Student: The target is an Hpt domain-containing protein from Enterobacteriaceae: GTPEEGGKAKALLDIPMLEQCIGLVGPKVSTNGLAVFEKMMPGYLSVLDSNLTARDKKGVVEEGHKSKGAAGSVGLRHLQELGQQRQSPDLPAWEDNVAVWTEEMKKEWQHESAVLIGLLPNVEPILARFDGGV

The starting design is an 82-residue minibinder: DGGEVVEIVEMRNGDYSIEIVVREDGDVLNVRVRIVDNDDPDDEERAFRHRFIFYSQAEVDAAVELLSEMLNVSVKRIFPVN

Where do they meet?

Tutor: On the target's helices. The binder's strands cover target M17, Q20, C21, L24 and V25, while its first helix lies against F37, M40 and the stretch from H65 to V74. Every structure and binding effect here, however plausible, is a prediction rather than a measurement. Each round substitutes binder residues in the reference, the best design so far.

Student: Take E59V and L66V. E59 hydrogen-bonds to target H65 and pairs with K68; L66 nestles among target F37, M40, A70, S73 and V74. Is an improvement predicted?

Tutor: No, a large step backward, with no reliable pose. Losing the charge or shrinking the leucine could be responsible.

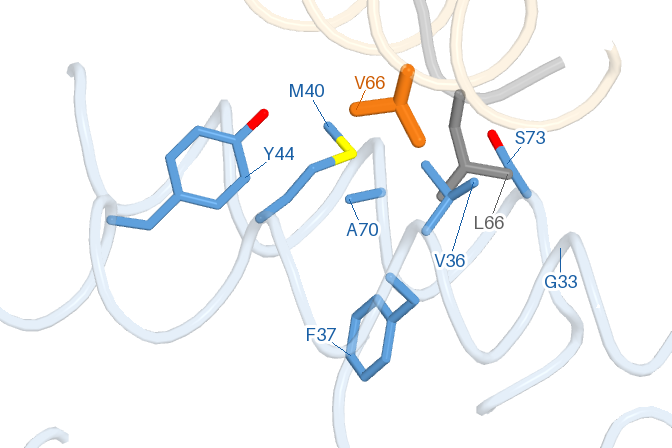
L66V overlaid on the earlier pose near target F37, M40 and A70, with the old side chain gray, the new orange and the target blue. These views use one predicted model apiece and draw its polar contacts as dashes; only those that persist from model to model count as bonds in the text.

Student: How do H50Y and E65Q fare in the predictions? H50 touches target M17, and E65 target M40.

Tutor: About equally, so the reference stays. Both contacts persist, and Y50 hydrogen-bonds to target D14 without evident benefit.

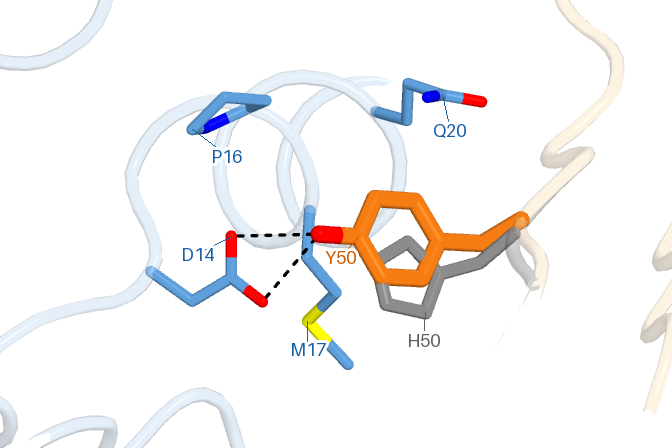
H50Y near target D14 and M17.

Student: Which way would A58S, A62E and L66I move predicted binding? A58 grazes the target, A62 touches its K66, and L66 fills the F37 pocket.

Tutor: Sharply downward. Binder S58 and E62 hydrogen-bond to target E62 and Y44 respectively, but I66 loses target V74, and bonds to target N32 and K39 disappear. The helix may sit less well.

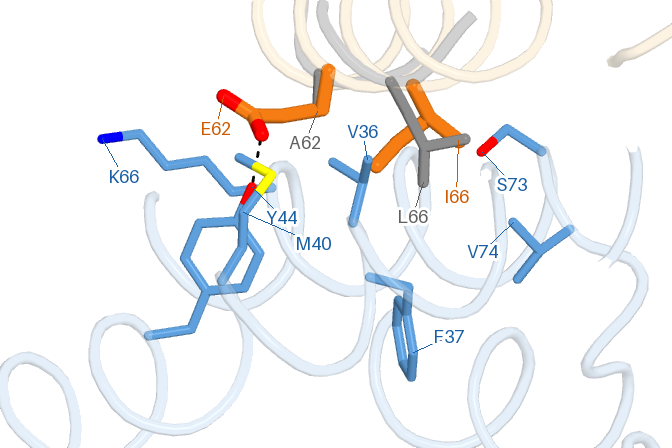
L66I and A62E near target F37, M40, Y44 and K66.

Student: Do R46W, S56L and E59H give better predicted affinity? R46 skims target G23 and L24; S56 and E59 meet target H65, and E59 also K68.

Tutor: No, much poorer, with no dependable placement. Removing the salt bridge is one possible cause.

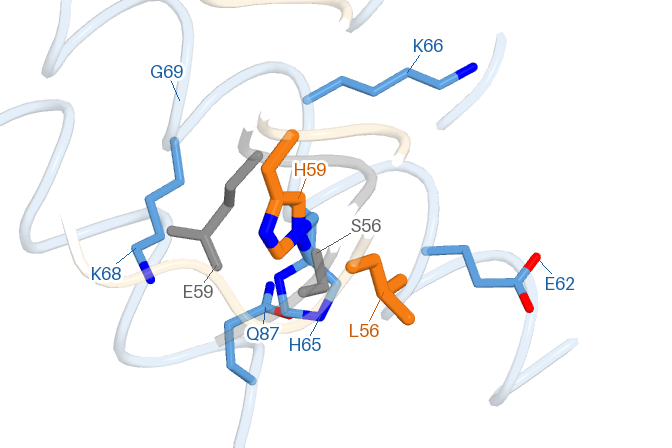
E59H and S56L near target H65 and K68.

Student: Do S56A, A63T and M70R improve or worsen modelled binding? S56 touches target H65, A63 brushes target G69 and S73, and M70 rests on target V29 and G33.

Tutor: They worsen it greatly, leaving the pose uncertain. Arginine may be ill-suited to methionine's nonpolar spot.

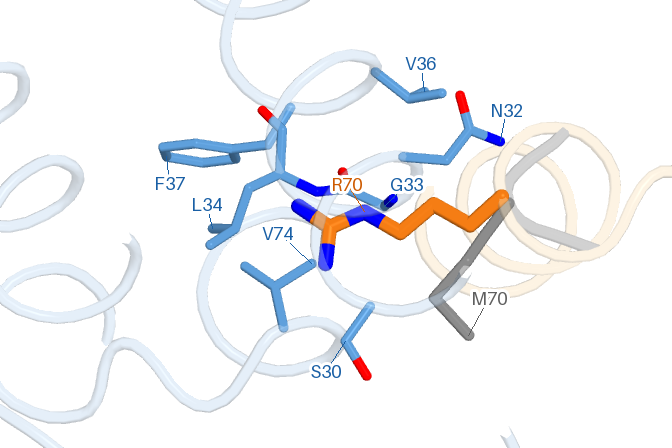
M70R overlaid on the earlier pose near target N32 and G33.

Student: Are F48A, F52L and A63L a predicted improvement? F48 covers target M17, Q20 and C21, F52 covers target G72 and S73, and A63 makes only glancing contact.

Tutor: No, a big step backward, without a credible pose. Removing both rings plausibly sacrifices broad packing surfaces.

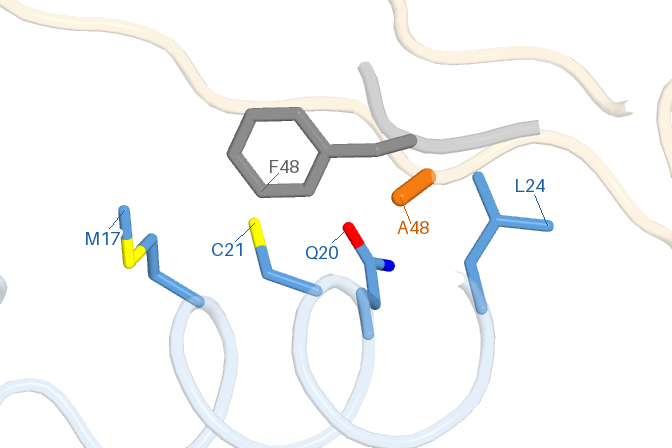
F48A near target M17, Q20 and C21.

Student: How do Y16I and R46W fare computationally? Y16 lies on target L24 and V25, and R46 skims L24.

Tutor: Far worse, with no settled pose. Isoleucine may cover that patch poorly, though R46W also appears in an earlier losing round.

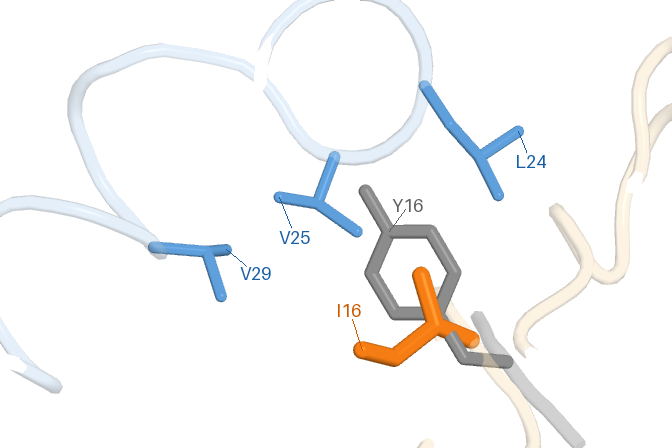
Y16I near target L24 and V25.

Student: Where would Y16W, A58G and L67Y take predicted binding? Y16 covers target L24 and V25, while A58 grazes target H65 and K66, and L67 target S73.

Tutor: Upward, and all three enter the reference. W16 keeps the same partners, and Y67 lies against target S73, hydrogen-bonding to its backbone. The larger rings may help, but neither is tested alone.

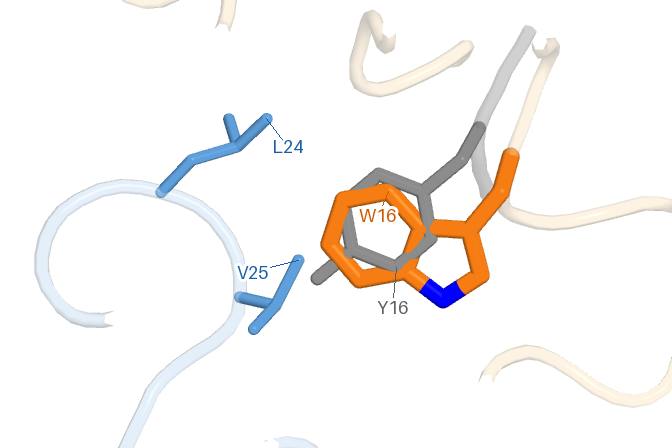
Y16W near target L24 and V25.

Student: Do I35Y, R49V and L66I give better computed affinity? I35 touches target L24, R49 has a backbone hydrogen bond with target Q20, and L66 fills its pocket.

Tutor: No, far poorer. Y35 shifts to target C21, V49 disengages, and I66 loses target M40, S73 and V74. Isoleucine's branching may fit this pocket poorly.

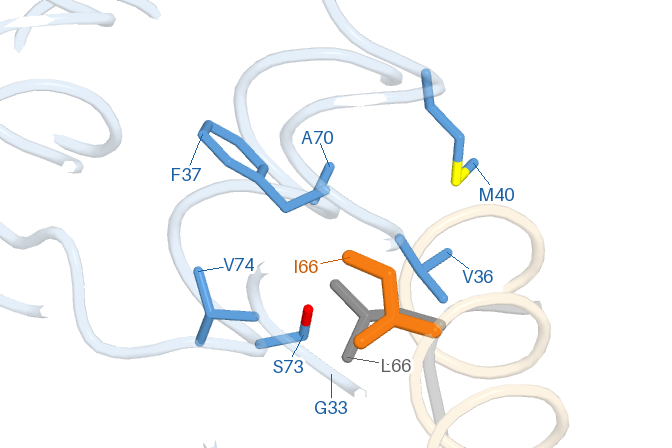
L66I near target F37, M40 and V74.

Student: Do A62V and E69Q help or hurt predicted binding? A62 touches target K66, G69 and A70; E69 contacts target N32 and V36 and pairs with K39.

Tutor: They help, and both are kept. V62 reaches target Y44, perhaps filling spare room. Q69 retains N32 and V36, so the lost salt bridge seems dispensable.

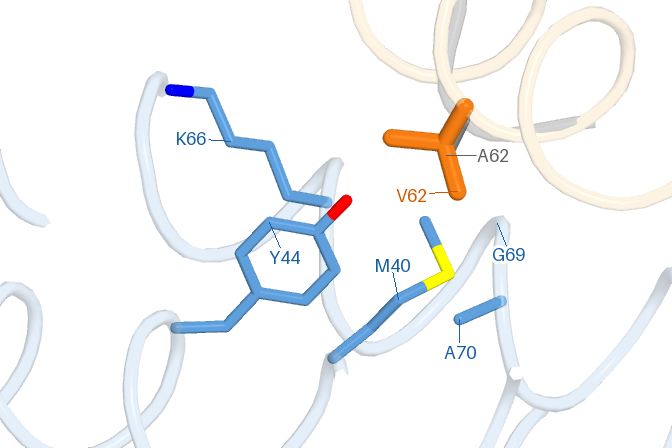
A62V near target Y44, K66 and A70.

Student: Are R46G, H50W and Y67S expected to beat the reference? The old residues meet target L24, M17 and S73, respectively.

Tutor: No, they fall far behind. W50 adds target P16, but G46 hardly reaches L24 and S67 lets go. Serine is probably too short to replace tyrosine's bond.

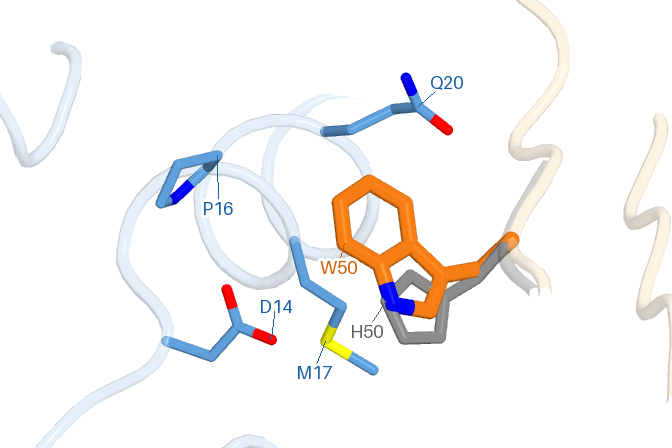
H50W near target P16 and M17.

Student: How do E59K and E65N fare in the model? E59 pairs with target K68, and E65 touches target M40.

Tutor: Much worse, with no trustworthy pose. Lysine facing K68 would likely turn attraction into repulsion.

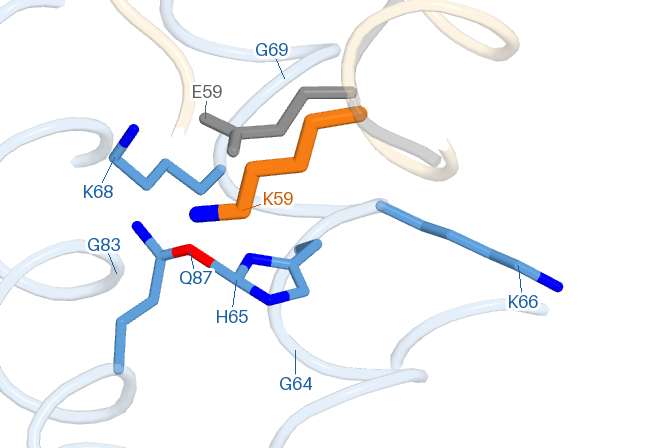
E59K overlaid on the earlier pose near target H65 and K68.

Student: Which way would F48Y, R49N and L66V move predicted binding? F48 covers target M17, Q20 and C21, R49 bonds to Q20, and L66 occupies the F37 pocket.

Tutor: Downward. The strand contacts survive, but V66 keeps only target M40 and S73, and binder Y67 loses its hold. Valine probably underfills the pocket.

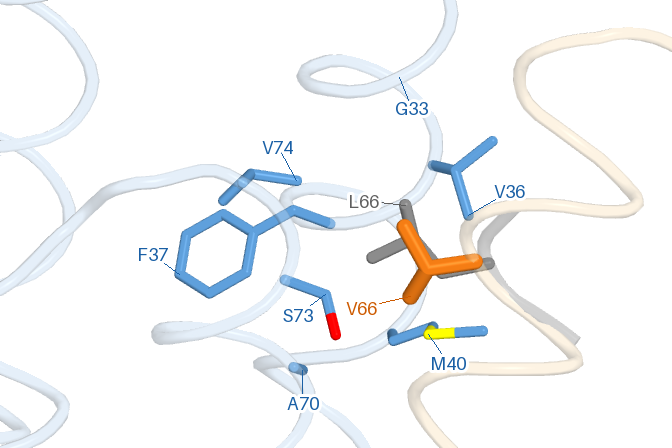
L66V near target F37, M40 and S73.

Student: Do R46N, E59D and V62A give better modelled affinity? R46 touches target L24, E59 pairs with target K68, and V62 meets target Y44, K66 and A70.

Tutor: No, poorer. D59 preserves the salt bridge, but A62 loses Y44 and N46 only grazes L24. Reduced packing may explain it.

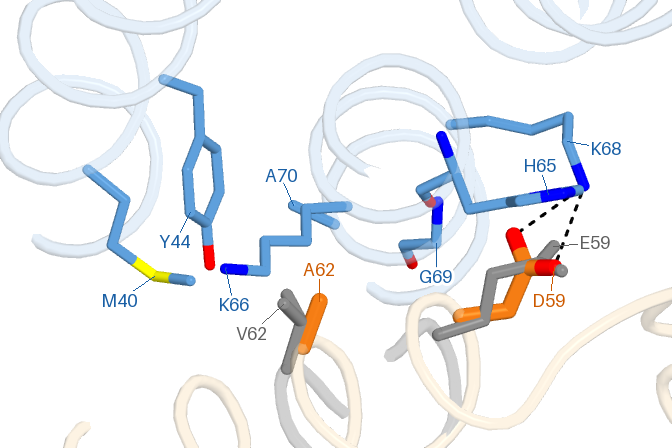
E59D and V62A near target Y44, H65 and K68.

Student: Do E24R, R46K and S56G improve or worsen predicted binding? E24 has no lasting target contact, R46 touches target L24, and S56 target H65.

Tutor: They improve it, giving a new reference. None gains contacts itself, but binder Y55 now hydrogen-bonds to target Q84 and rests on Q87. Glycine may let that loop settle, though the cause is unclear.

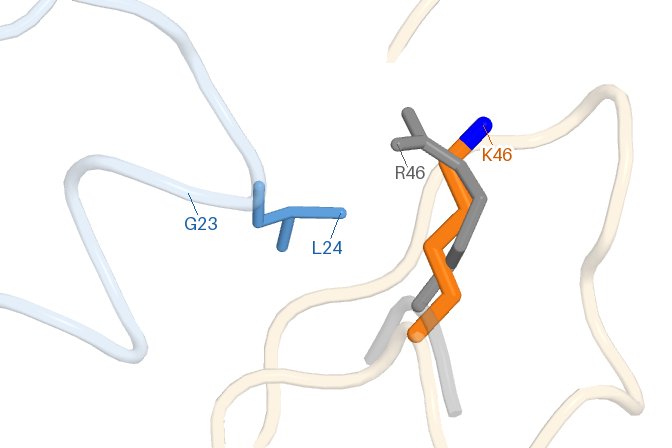
R46K near target G23 and L24.

Student: Are V62W and E65Y a predicted improvement? V62 sits against target Y44, K66 and A70, and E65 against target M40.

Tutor: No, a large step backward. W62 hydrogen-bonds to target Y44 and reaches F37, but binder Y65 and L66 lose M40, and bonds to target K68 and Q84 vanish. The extra bulk probably displaces the helix.

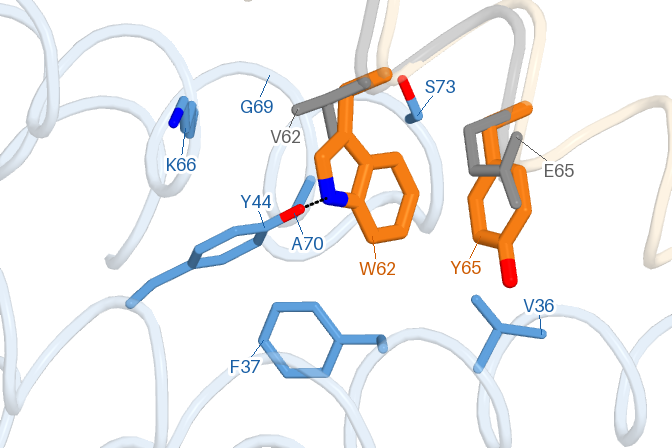
V62W and E65Y near target V36, F37 and Y44.

Student: How are E59D, V62A and A63V expected to fare? E59 engages target H65, K68, G69 and Q87, V62 touches target Y44, K66 and A70, and A63 brushes target S73.

Tutor: Worse. V63 gains target G69, but D59 keeps only H65, A62 only K66, and binder Y55 loses its contacts. The shorter side chains may lack reach.

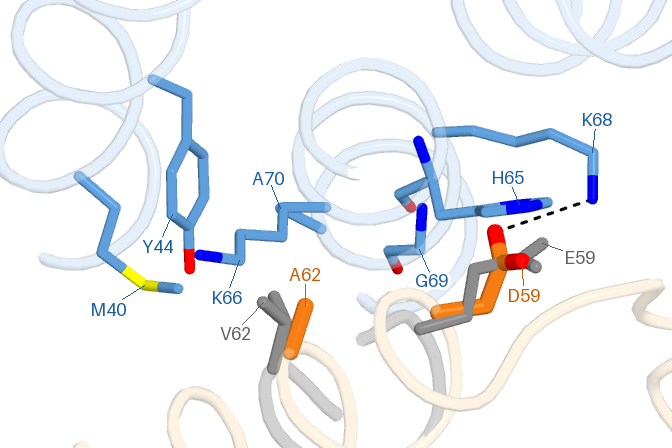
V62A and E59D near target Y44, H65 and K68.

Student: Which way would K46R, F52Y and L66K move computed binding? K46 grazes target L24, F52 covers target G72 and S73, and L66 fills the F37 pocket.

Tutor: Steeply downward, with no convincing pose. Burying lysine's charge in that greasy pocket is the likeliest problem.

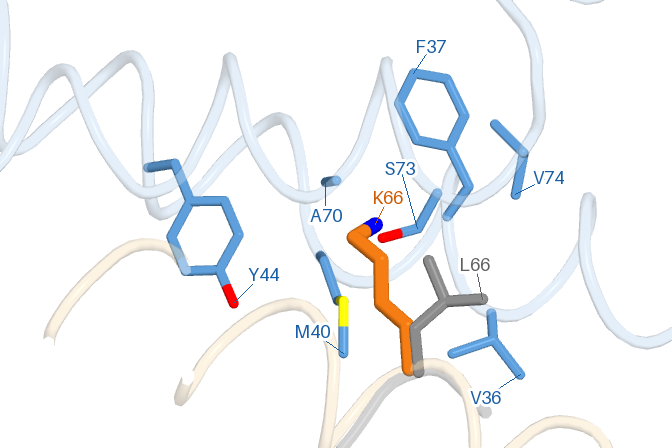
L66K overlaid on the earlier pose near target F37, M40 and V74.

Student: So which design comes out best?

Tutor: The one carrying Y16W, E24R, R46K, S56G, A58G, A62V, L67Y and E69Q. It is predicted to bind far better than the start, with a confidently modelled interface: DGGEVVEIVEMRNGDWSIEIVVRRDGDVLNVRVRIVDNDDPDDEEKAFRHRFIFYGQGEVDVAVELYSQMLNVSVKRIFPVN

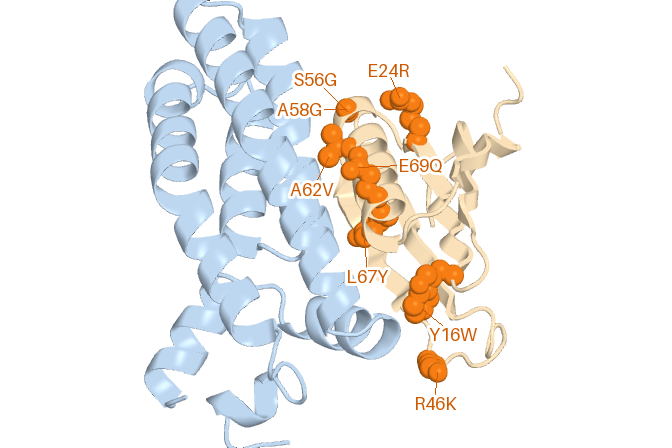
The final complex, with the target pale blue, the binder pale orange and changed side chains as orange spheres.

Student: What does this target want from a binder?

Tutor: The predictions favor a nonpolar center on the binder's helix: leucine at 66 for the target's F37 and M40 pocket, a modest valine at 62 beside target Y44, and M70 and L71 against target V29. They also favor aromatic cover, with W16 over target L24 and V25, F48 over target M17 and C21, and F52 over target G72 and S73. Around these, glutamate at 59 pairs with target K68, while tyrosines at 55 and 67 hydrogen-bond to target Q84 and the S73 backbone.

They disfavor replacing L66 with valine, isoleucine or lysine, removing the acid at 59, placing arginine at 70, crowding 62 and stripping away the rings. Since substitutions always come in groups, these preferences are inferences, best supported at positions 59 and 66, where several different replacements all accompany predicted losses.